Mutating an antibody Fv against a Caudoviricetes glutaredoxin

Target, glutaredoxin from Caudoviricetes: MNFTVYSKDGCPYCTQVKRVLDLCNFKYQEYKLDEHFDRFAFYEEFGGNATFPQILLNNKKLGGCTDTVKYLKEHNLLDGSRRHTS

Starting Fv, numbered sequentially along each chain: VH: QVQLVESGGGVVRPGRSLRLSCAASGFTFSKHEMNWVRQAPGKGLEWVAYISYDGRDKYYRDSVKGRFTISRDDSKNTLYLQMNSLRTEDTAVYYCARSGPLRPISDNPDDRTAVWGLGTTVTVSS VL: DIVMTQSPLSLSVTPGEPASISCRSSQSVLLADAFDWLDWYLQKPGHSPQLLIYLASKRASGVPDRFSGSGSGTEYTLKISRVEAEDVGVYYCMQNLLFPFTFGQGTKLEIK

Here is the predicted structure of the unmutated complex.
């Protein structure tokens, strides 16, 4: 599973979704505004009313922090200890 | 044997600066978010600042924004709090704290346990 | 800021009897119906705080099972089923959903 987080500095829910992914033992690739992309590219990709963060699982757009947590809950992915085989 | 040890506290006049250090051992420091929490004499706990595991996200309580800076040096396993323009109301014991189970890096129970240091005392008085 | 209000602020308990401490938040600390970002800490006299309960109901490692947490959204309870002498100290709830993180005022537990 490949999570991607589009984030920016000073974004509390960007911090919170990363804390959730870590709690659930998922790795993610983070891209930051003005480091890896600009606002034009962001709005072109996610829509002019999009907010931060935006999360992908592989190629699927999950939405923001709340949407991602709901997705994880609905798919029984909140308990990361069962996936931990090391 | 997870351990956090604060240092750098002291007695200073208002308007001066202090730098607190928190030496971490017994865990992979670079994998953990960190906080500073303070406690004024005879008072409750008060959160001061947060830094993410990669140091990219920093947050402060309003009363210290612009005066305090949280930072980390993962090569030295050390958390810092630079405190500028100190005020008498900043007088407190300052604790560094590792967020416990909020970031499970491994199945190691020690990586999942919240850890607080013993604190370092900052006294700001004229 | 999310205001955390504890009740009672002081509690005197006979050894072996139960104790209950409530914590109310000024707004929900439940994320997406999945995570209550609410911790409970104990600060014993002369010591730094120690985590008792995280995510409202999960006991931290090494915490006796006489401690339990419950609640959701804006109202949370810490229960001690049978108070022991070592349980004296000040109990704090803390929300860590939204910055700034905030603590309750504390509840001092004493033995009668």
């Amino acid at each position: 599973m490949n999570f991607t987080v589009y984030s920016k500095d000073g974004c509390p829910y960007c911090t919170q979704v990363k804390r959730v992914l870590d709690l659930c033992n998922f790795k993610y690739q983070e891209y930051k505004l003005d480091e890896h992309f600009d606002r034009f590219a962001f709005y072109e990709e996610f829509g002019g009313n999009a907010t931060f963060p935006q999360i992908l699982l592989n190629n699927k757009k999950l939405g923001g922090c709340t949407d991602t947590v709901k997705y994880l809950k609905e798919h029984n992915l909140l308990d990361g200890s069962r996936r931990h085989t090391s | 044997q997870v351990q956090l040890v604060e240092s750098g506290g002291g007695v200073v006049r208002p308007g001066r600066s202090l730098r607190l250090s928190c030496a971490a051992s017994g865990f992979t420091f670079s994998k953990h978010e960190m906080n500073w929490v303070r406690q004024a004499p005879g008072k409750g706990l008060e959160w001061v600042a947060y830094i993410s595991y990669d140091g990219r996200d920093k947050y402060y309580r309003d009363s210290v924004k612009g005066r305090f800076t949280i930072s980390r040096d993962d090569s030295k396993n050390t958390l810092y709090l630079q405190m500028n323009s100190l005020r008498t109301e900043d007088t407190a014991v300052y604790y560094c704290a590792r967020s416990g189970p909020l970031r499970p890096i491994s199945d190691n129970p020690d990586d999942r346990t919240a850890v607080w240091g013993l604190g370092t005392t900052v006294t700001v008085s004229s | 800021d999310i205001v955390m209000t504890q009740s009672p602020l002081s509690l005197s308990v006979t050894p072996g009897e139960p104790a209950s401490i409530s914590c109310r938040s000024s707004q929900s600390v439940l994320l997406a119906d999945a995570f209550d970002w609410l911790d409970w800490y104990l600060q014993k006299p002369g010591h730094s705080p120690q985590l008792l309960i995280y995510l409202a109901s999960k006991r931290a490692s090494g915490v006796p099972d006489r401690f339990s947490g419950s609640g959701s959204g804006t109202e949370y309870t810490l229960k001690i089923s049978r108070v022991e002498a070592e349980d004296v100290g000040v109990y704090y709830c803390m929300q860590n959903l939204l910055f700034p993180f905030t603590f309750g005022q504390g509840t001092k537990l004493e033995i009668k």

Every structure and binding outcome described here was predicted by computation, and none was measured.

Round 1 was a quick pass on VH R56H + VH R103K + VL A32L, which seemed to hurt predicted binding badly. VH H56 still lay against target K32 but lost the arginine's salt bridge to target E35. VH K103 settled against target D22 and VL L32 added contact with target T66, while VL F35 came off target V69. The lost charge pair or crowding in CDR-L1 may have outweighed the gains. The starting design remained the template.

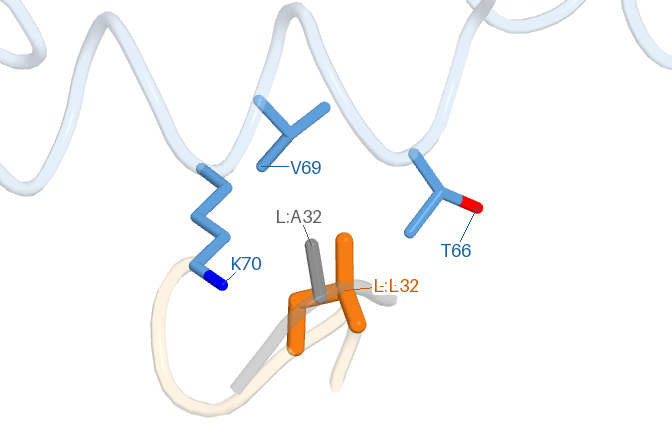
VL A32L, with the old side chain in gray, the new one in orange and target T66, V69 and K70 in blue. Here and below, any dashes link polar atoms that lie close in one sampled model; the text follows the consensus of the predictions, so the two can differ.

With VH R56Y + VL W37R in round 2, the expected result was a large loss of binding. No reliable pose emerged, so the new contacts were unknown. In the template, VH R56 had paired with target E35 and VL W37 had rested on target R19 and L23, and losing either could have mattered.

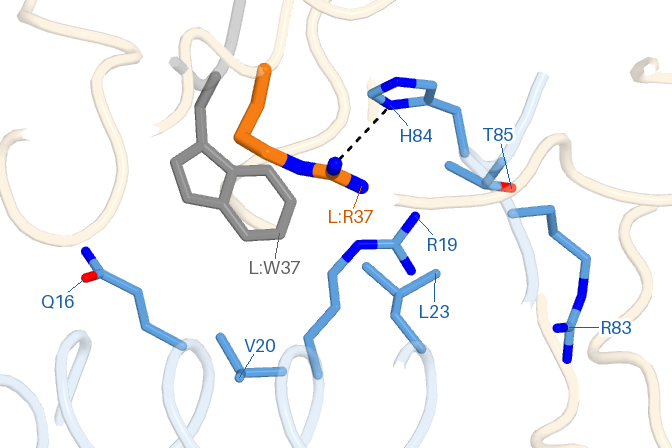
VL W37R with nearby target residues, including Q16, R19, V20 and L23.

Versus the template, VH D107T + VL A32F + VL W37N in round 3 was predicted to bind far worse. This complex could not be placed with confidence either. VH D107 had made no lasting contact, so suspicion fell on the added bulk at VL 32, beside target V69, and on the loss of the VL W37 ring.

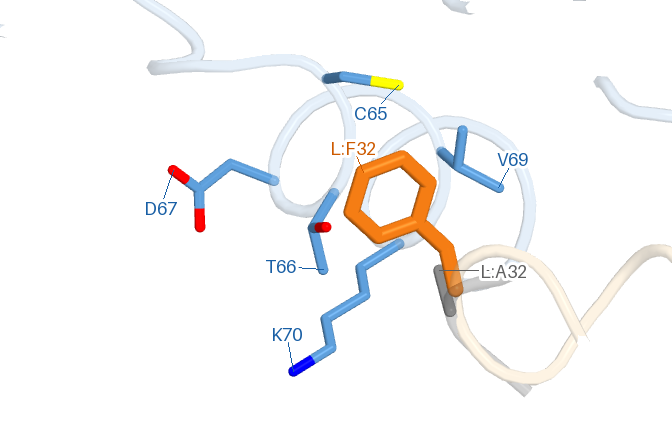
VL A32F, laid onto the earlier design's pose, with target C65, T66, D67, V69 and K70.

In terms of predicted binding, VL A32G in round 4 left the binder on par with the template. The alanine had sat against target V69, whereas glycine only grazed target T66, V69, K70 and K73. The methyl group apparently contributed little, and the template was kept.

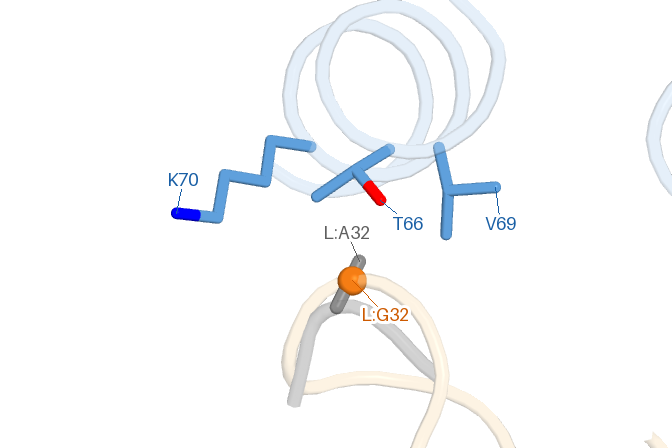
VL A32G beside target T66, V69 and K70.

A quick pass on VH Y59W + VL D33E in round 5 looked neutral for modelled binding. VH Y59 had contacted target P12 and T15 and hydrogen-bonded to T15 and the C11 backbone. Tryptophan gave up the backbone bond but kept the one to target T15 and covered G10, C11 and P12, plausibly an even trade. VL E33 preserved the backbone hydrogen bond with target K73. Neither mutation was carried forward.

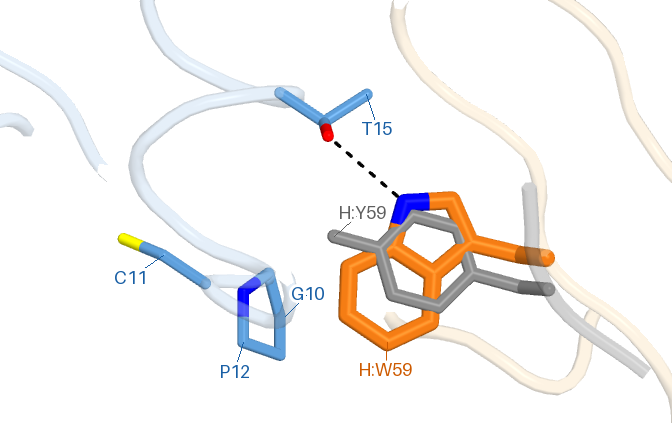
VH Y59W with target G10, C11, P12 and T15.

When the binder took on VH Y53R in round 6, the computed result was an improvement in binding. The CDR-H2 tyrosine had only skimmed target D22 and Y28, while arginine lay against D22 and formed a salt bridge with it. Pairing this carboxylate probably explained the gain, even though VH P104 eased off target L23. This design became the template.

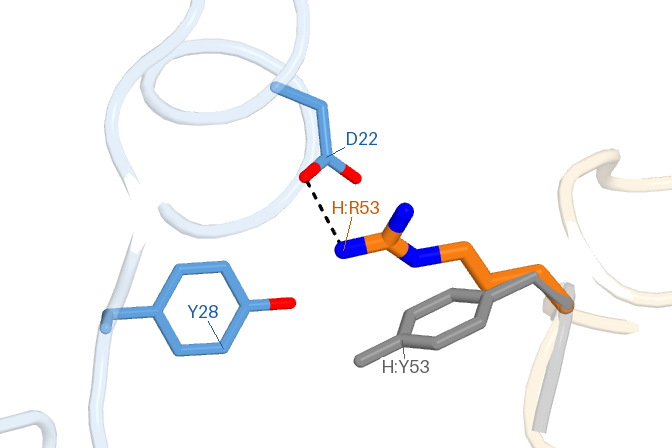
VH Y53R with target D22 and Y28.

Against the new template, VL A34M in round 7 bound far worse in the prediction. The CDR-L1 alanine had been just within reach of target V69, K73 and L78, and methionine pressed on V69 and K73. Elsewhere, VL L97 gained a backbone hydrogen bond to target Q16 and VH I105 lost contact with target D79. These contacts did not readily explain so large a drop.

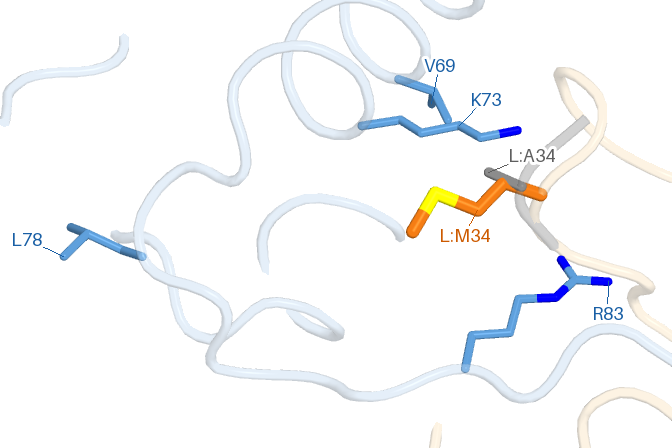
VL A34M among target V69, K73, L78 and R83.

For binding the target, VL W37R in round 8 was expected to make the binder far inferior to the template. The tryptophan had covered target Q16, R19 and L23, and the arginine variant gave no trustworthy pose. It likely removed a broad packing surface while bringing a positive charge next to target R19. This mutation alone could have accounted for round 2, and the result fitted round 3 too.

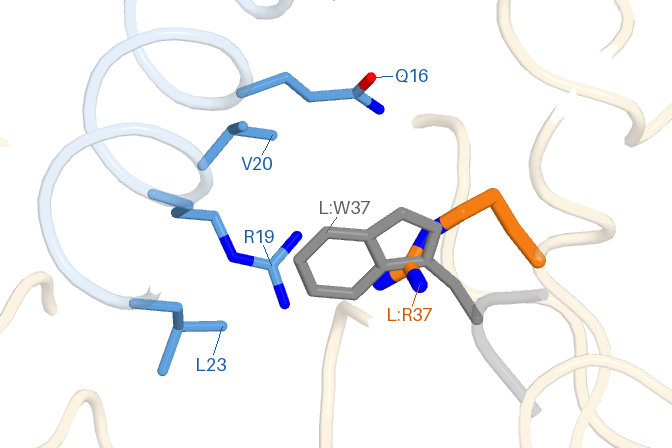
VL W37R with target Q16, R19, V20 and L23.

Round 9, a pass on VH Y59V + VL L97I + VL F101M, appeared to damage predicted binding severely. VH V59 lost the tyrosine's hold on target C11, P12 and T15, and VH Y50, VH D57 and VL F99 also lost interactions with target T15. In CDR-L3, VL I97 drew back from target Q16 and VL M101 lost a faint contact with target R19. VH R53 gained a hydrogen bond to target Y28, but the loosening around target T15 probably counted for more.

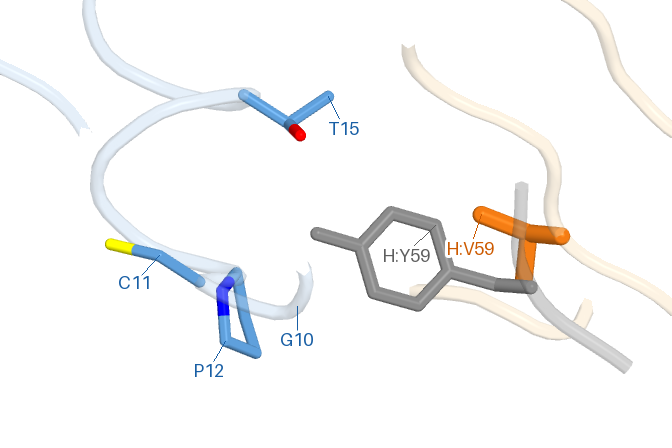
VH Y59V with target G10, C11, P12 and T15.

Giving the binder VH P104R + VL A32G in round 10 resulted in better predicted binding. In CDR-H3, VH P104 had only brushed target L23, whereas arginine lay against target N25. VL G32 relaxed its contact with target T66 and V69, while VL A34 reached target L78, VL F35 reached target C24 and VH R53 hydrogen-bonded to target Y28. VH R103 lost its bond to the target D22 backbone, and VH I105 left target D79. Since VL A32G alone had been neutral on the earlier template, the arginine was the likelier contributor. Both mutations entered the template.

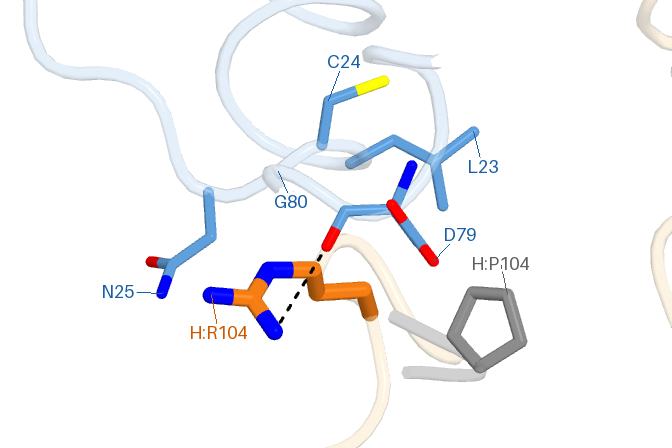
VH P104R, with the old binder laid onto the new pose, near target L23, C24, N25, D79 and G80.

Compared with that template, VH D57Y + VL G32A in round 11 was modelled as binding much worse. VH D57 had formed salt bridges with target K18 and K32 and a hydrogen bond with T15. Tyrosine instead bonded to target S7 and E30 and leaned on K8 and D9, while VH Y50 and VH Y59 lost contacts around target T15. VL A32 returned to target T66 and V69. Alanine and glycine had been interchangeable there in round 4, which pointed to the lost aspartate as the cause.

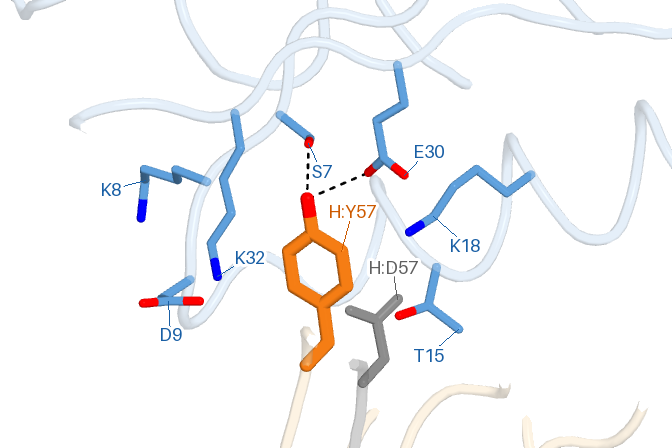
VH D57Y with target S7, K8, D9, T15, K18, E30 and K32.

As for computed binding, VH R104N + VL A34D in round 12 put the binder far below the template. VH N104 lost the arginine's contact with target N25. VL D34 gained a salt bridge to target K73 but left target L78, and VH D57 no longer rested on target T15. Asparagine may have been too short, or aspartate ill suited beside a leucine, but the two effects were not separated.

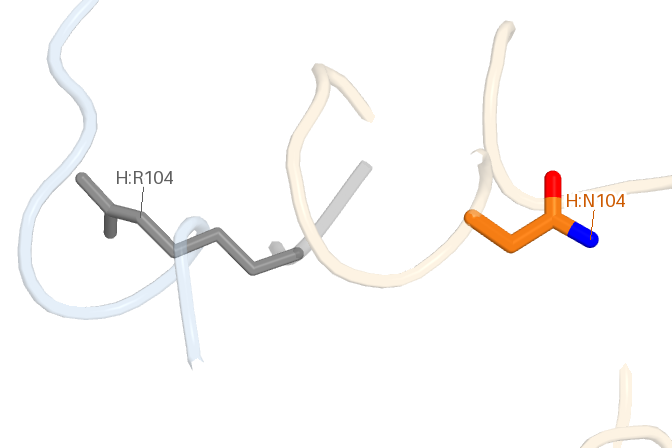
VH R104N, with the old binder laid onto the new pose and no target residue close enough to draw.

A quick look at VH R53H + VL G32S + VL L98I in round 13 suggested weaker predicted binding. VH H53 lost the salt bridge to target D22 and the hydrogen bond to Y28. VL S32 bonded to the target T66 backbone and touched V69, VL I98 left target Y13, and VH E33 lost its packing against target R19. Given round 6, the missing salt bridge was a plausible cause.

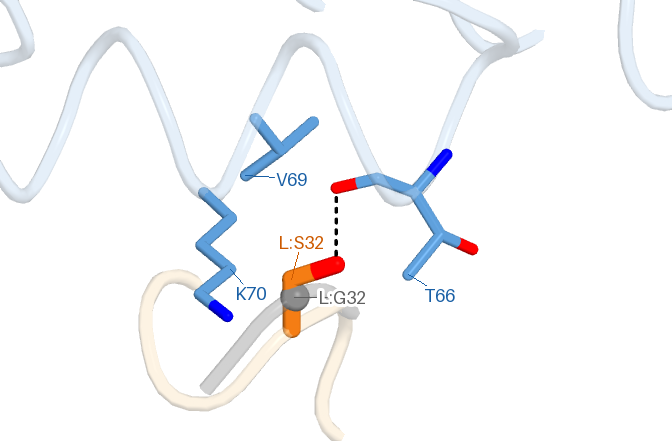
VL G32S beside target T66, V69 and K70.

Once the binder carried VH Y50Q + VH L102R + VL F35W in round 14, the prediction was a steep loss of binding. There was no dependable pose to inspect. VH Y50 had rested on target T15, VH L102 had skirted target D22 and L23, and VL F35 had nestled among target L23, C24, V69 and L78. That hydrophobic patch may have lacked room for tryptophan, though any of the mutations could have been responsible.

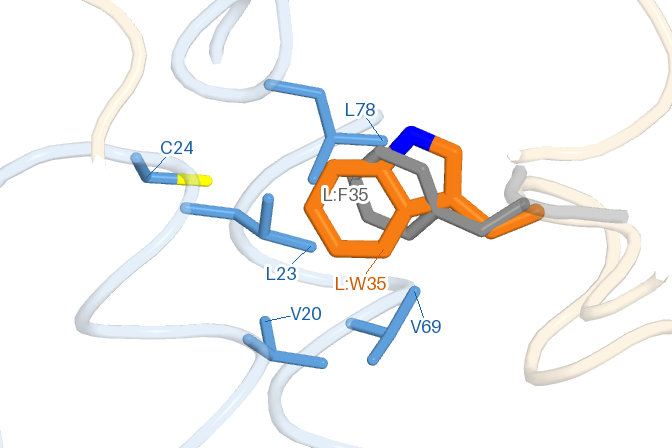
VL F35W among target V20, L23, C24, V69 and L78.

Relative to the template, VH P101Y in round 15 was predicted to bind about equally well. Like the proline, the tyrosine made only glancing contact with target L23, so the larger ring apparently added nothing useful. VH E33 lost its packing on target R19 at no evident cost. The template stayed unchanged.

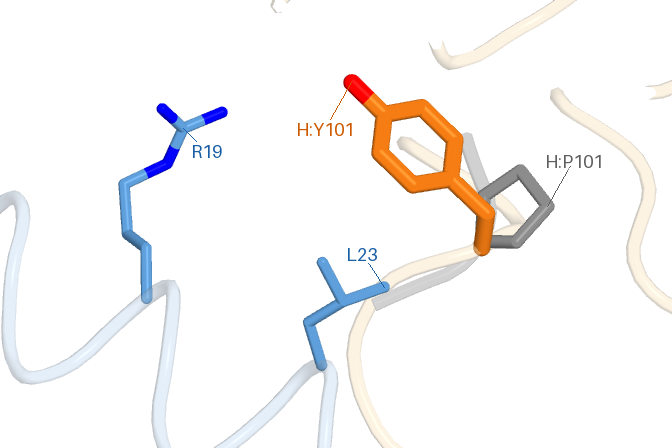
VH P101Y near target R19 and L23.

In terms of expected binding, VH R103Y in round 16 kept the binder level with the template. The arginine had hovered at the edge of target D22, L23 and N25, and tyrosine found no consistent contact. There was presumably little to lose here in this template, and the mutation was not kept.

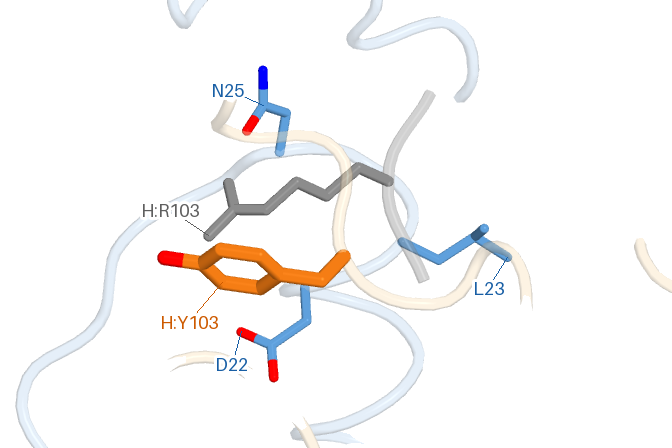
VH R103Y near target D22, L23 and N25.

In round 17, a pass on VH Y59G seemed to hurt modelled binding. Glycine lost all of the tyrosine's contacts with target C11, P12 and T15. Interactions of VH E33 with target R19, VH R53 with target Y28 and VH R56 with target K32 also loosened. Together with the tryptophan and valine variants, this suggested that a large aromatic residue here helped seat VH.

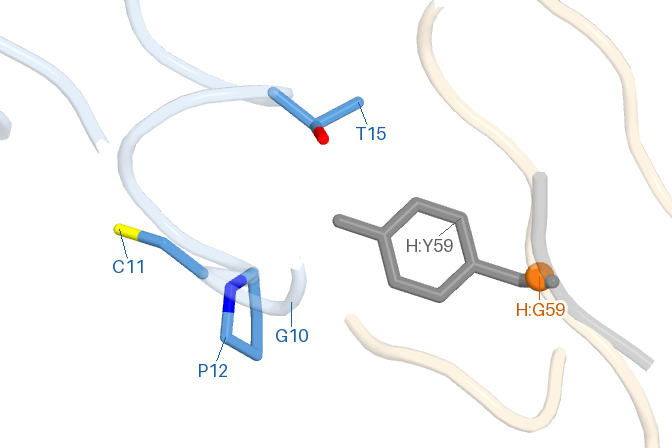
VH Y59G with target G10, C11, P12 and T15.

When the binder took on VH I105H + VL L98V + VL F101W in round 18, the result was a predicted gain in binding. VH I105 had had no stable partner, whereas histidine hydrogen-bonded to target D79 and lay against D79 and R82. VL W101 packed against target R19, which the phenylalanine had scarcely reached. VH R104 gained a salt bridge to target D79, and VH R103 a bond to the target D22 backbone. VL V98 let go of target Y13, as VL F99 did of target T15. The gain could have come from CDR-H3, the larger ring or both, and all three mutations were kept.

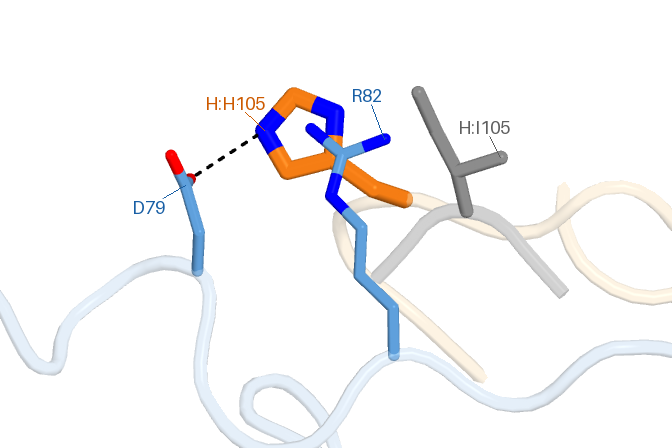
VH I105H with target D79 and R82.

The best design was therefore VH Y53R + VH P104R + VH I105H + VL A32G + VL L98V + VL F101W. It was predicted to bind far better than the starting Fv, with a confidently modelled interface.

Best design: VH: QVQLVESGGGVVRPGRSLRLSCAASGFTFSKHEMNWVRQAPGKGLEWVAYISRDGRDKYYRDSVKGRFTISRDDSKNTLYLQMNSLRTEDTAVYYCARSGPLRRHSDNPDDRTAVWGLGTTVTVSS VL: DIVMTQSPLSLSVTPGEPASISCRSSQSVLLGDAFDWLDWYLQKPGHSPQLLIYLASKRASGVPDRFSGSGSGTEYTLKISRVEAEDVGVYYCMQNLVFPWTFGQGTKLEIK

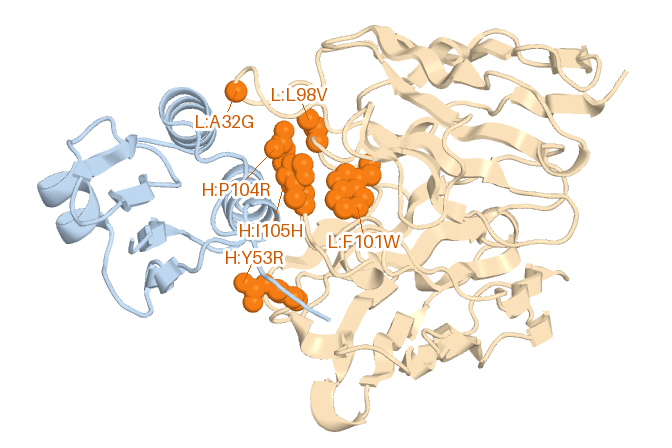
The whole final complex, with the target in pale blue, the binder in pale orange and side chains that differ from the start as orange spheres.

Overall, the predictions favored aromatic packing along the target helix from T15 to L23, surrounded by matched charges. The clearest needs were tryptophan at VL 37, over target Q16, R19 and L23, and a large hydrogen-bonding aromatic at VH 59, beside target P12 and T15. VH Y50 and VL W101 added to that packing, and VL F35 occupied the hydrophobic patch at target V20, C24, V69 and L78. The favored charge pairs were VH R53 with target D22, VH D57 with target K18 and K32, VH R56 with target E35 and VH E33 with target R19, although only the first was tested by a single mutation. Near target D79, the best design offered arginine and histidine at VH 104 and 105.

The predictions also favored keeping CDR-L1 small at two sites, with glycine or alanine at VL 32 and alanine at VL 34. They went against designs that replaced VL W37, stripped the ring from VH 59, enlarged VL 34 or gave up the CDR-H2 salt bridges, even when those designs made new contacts in exchange.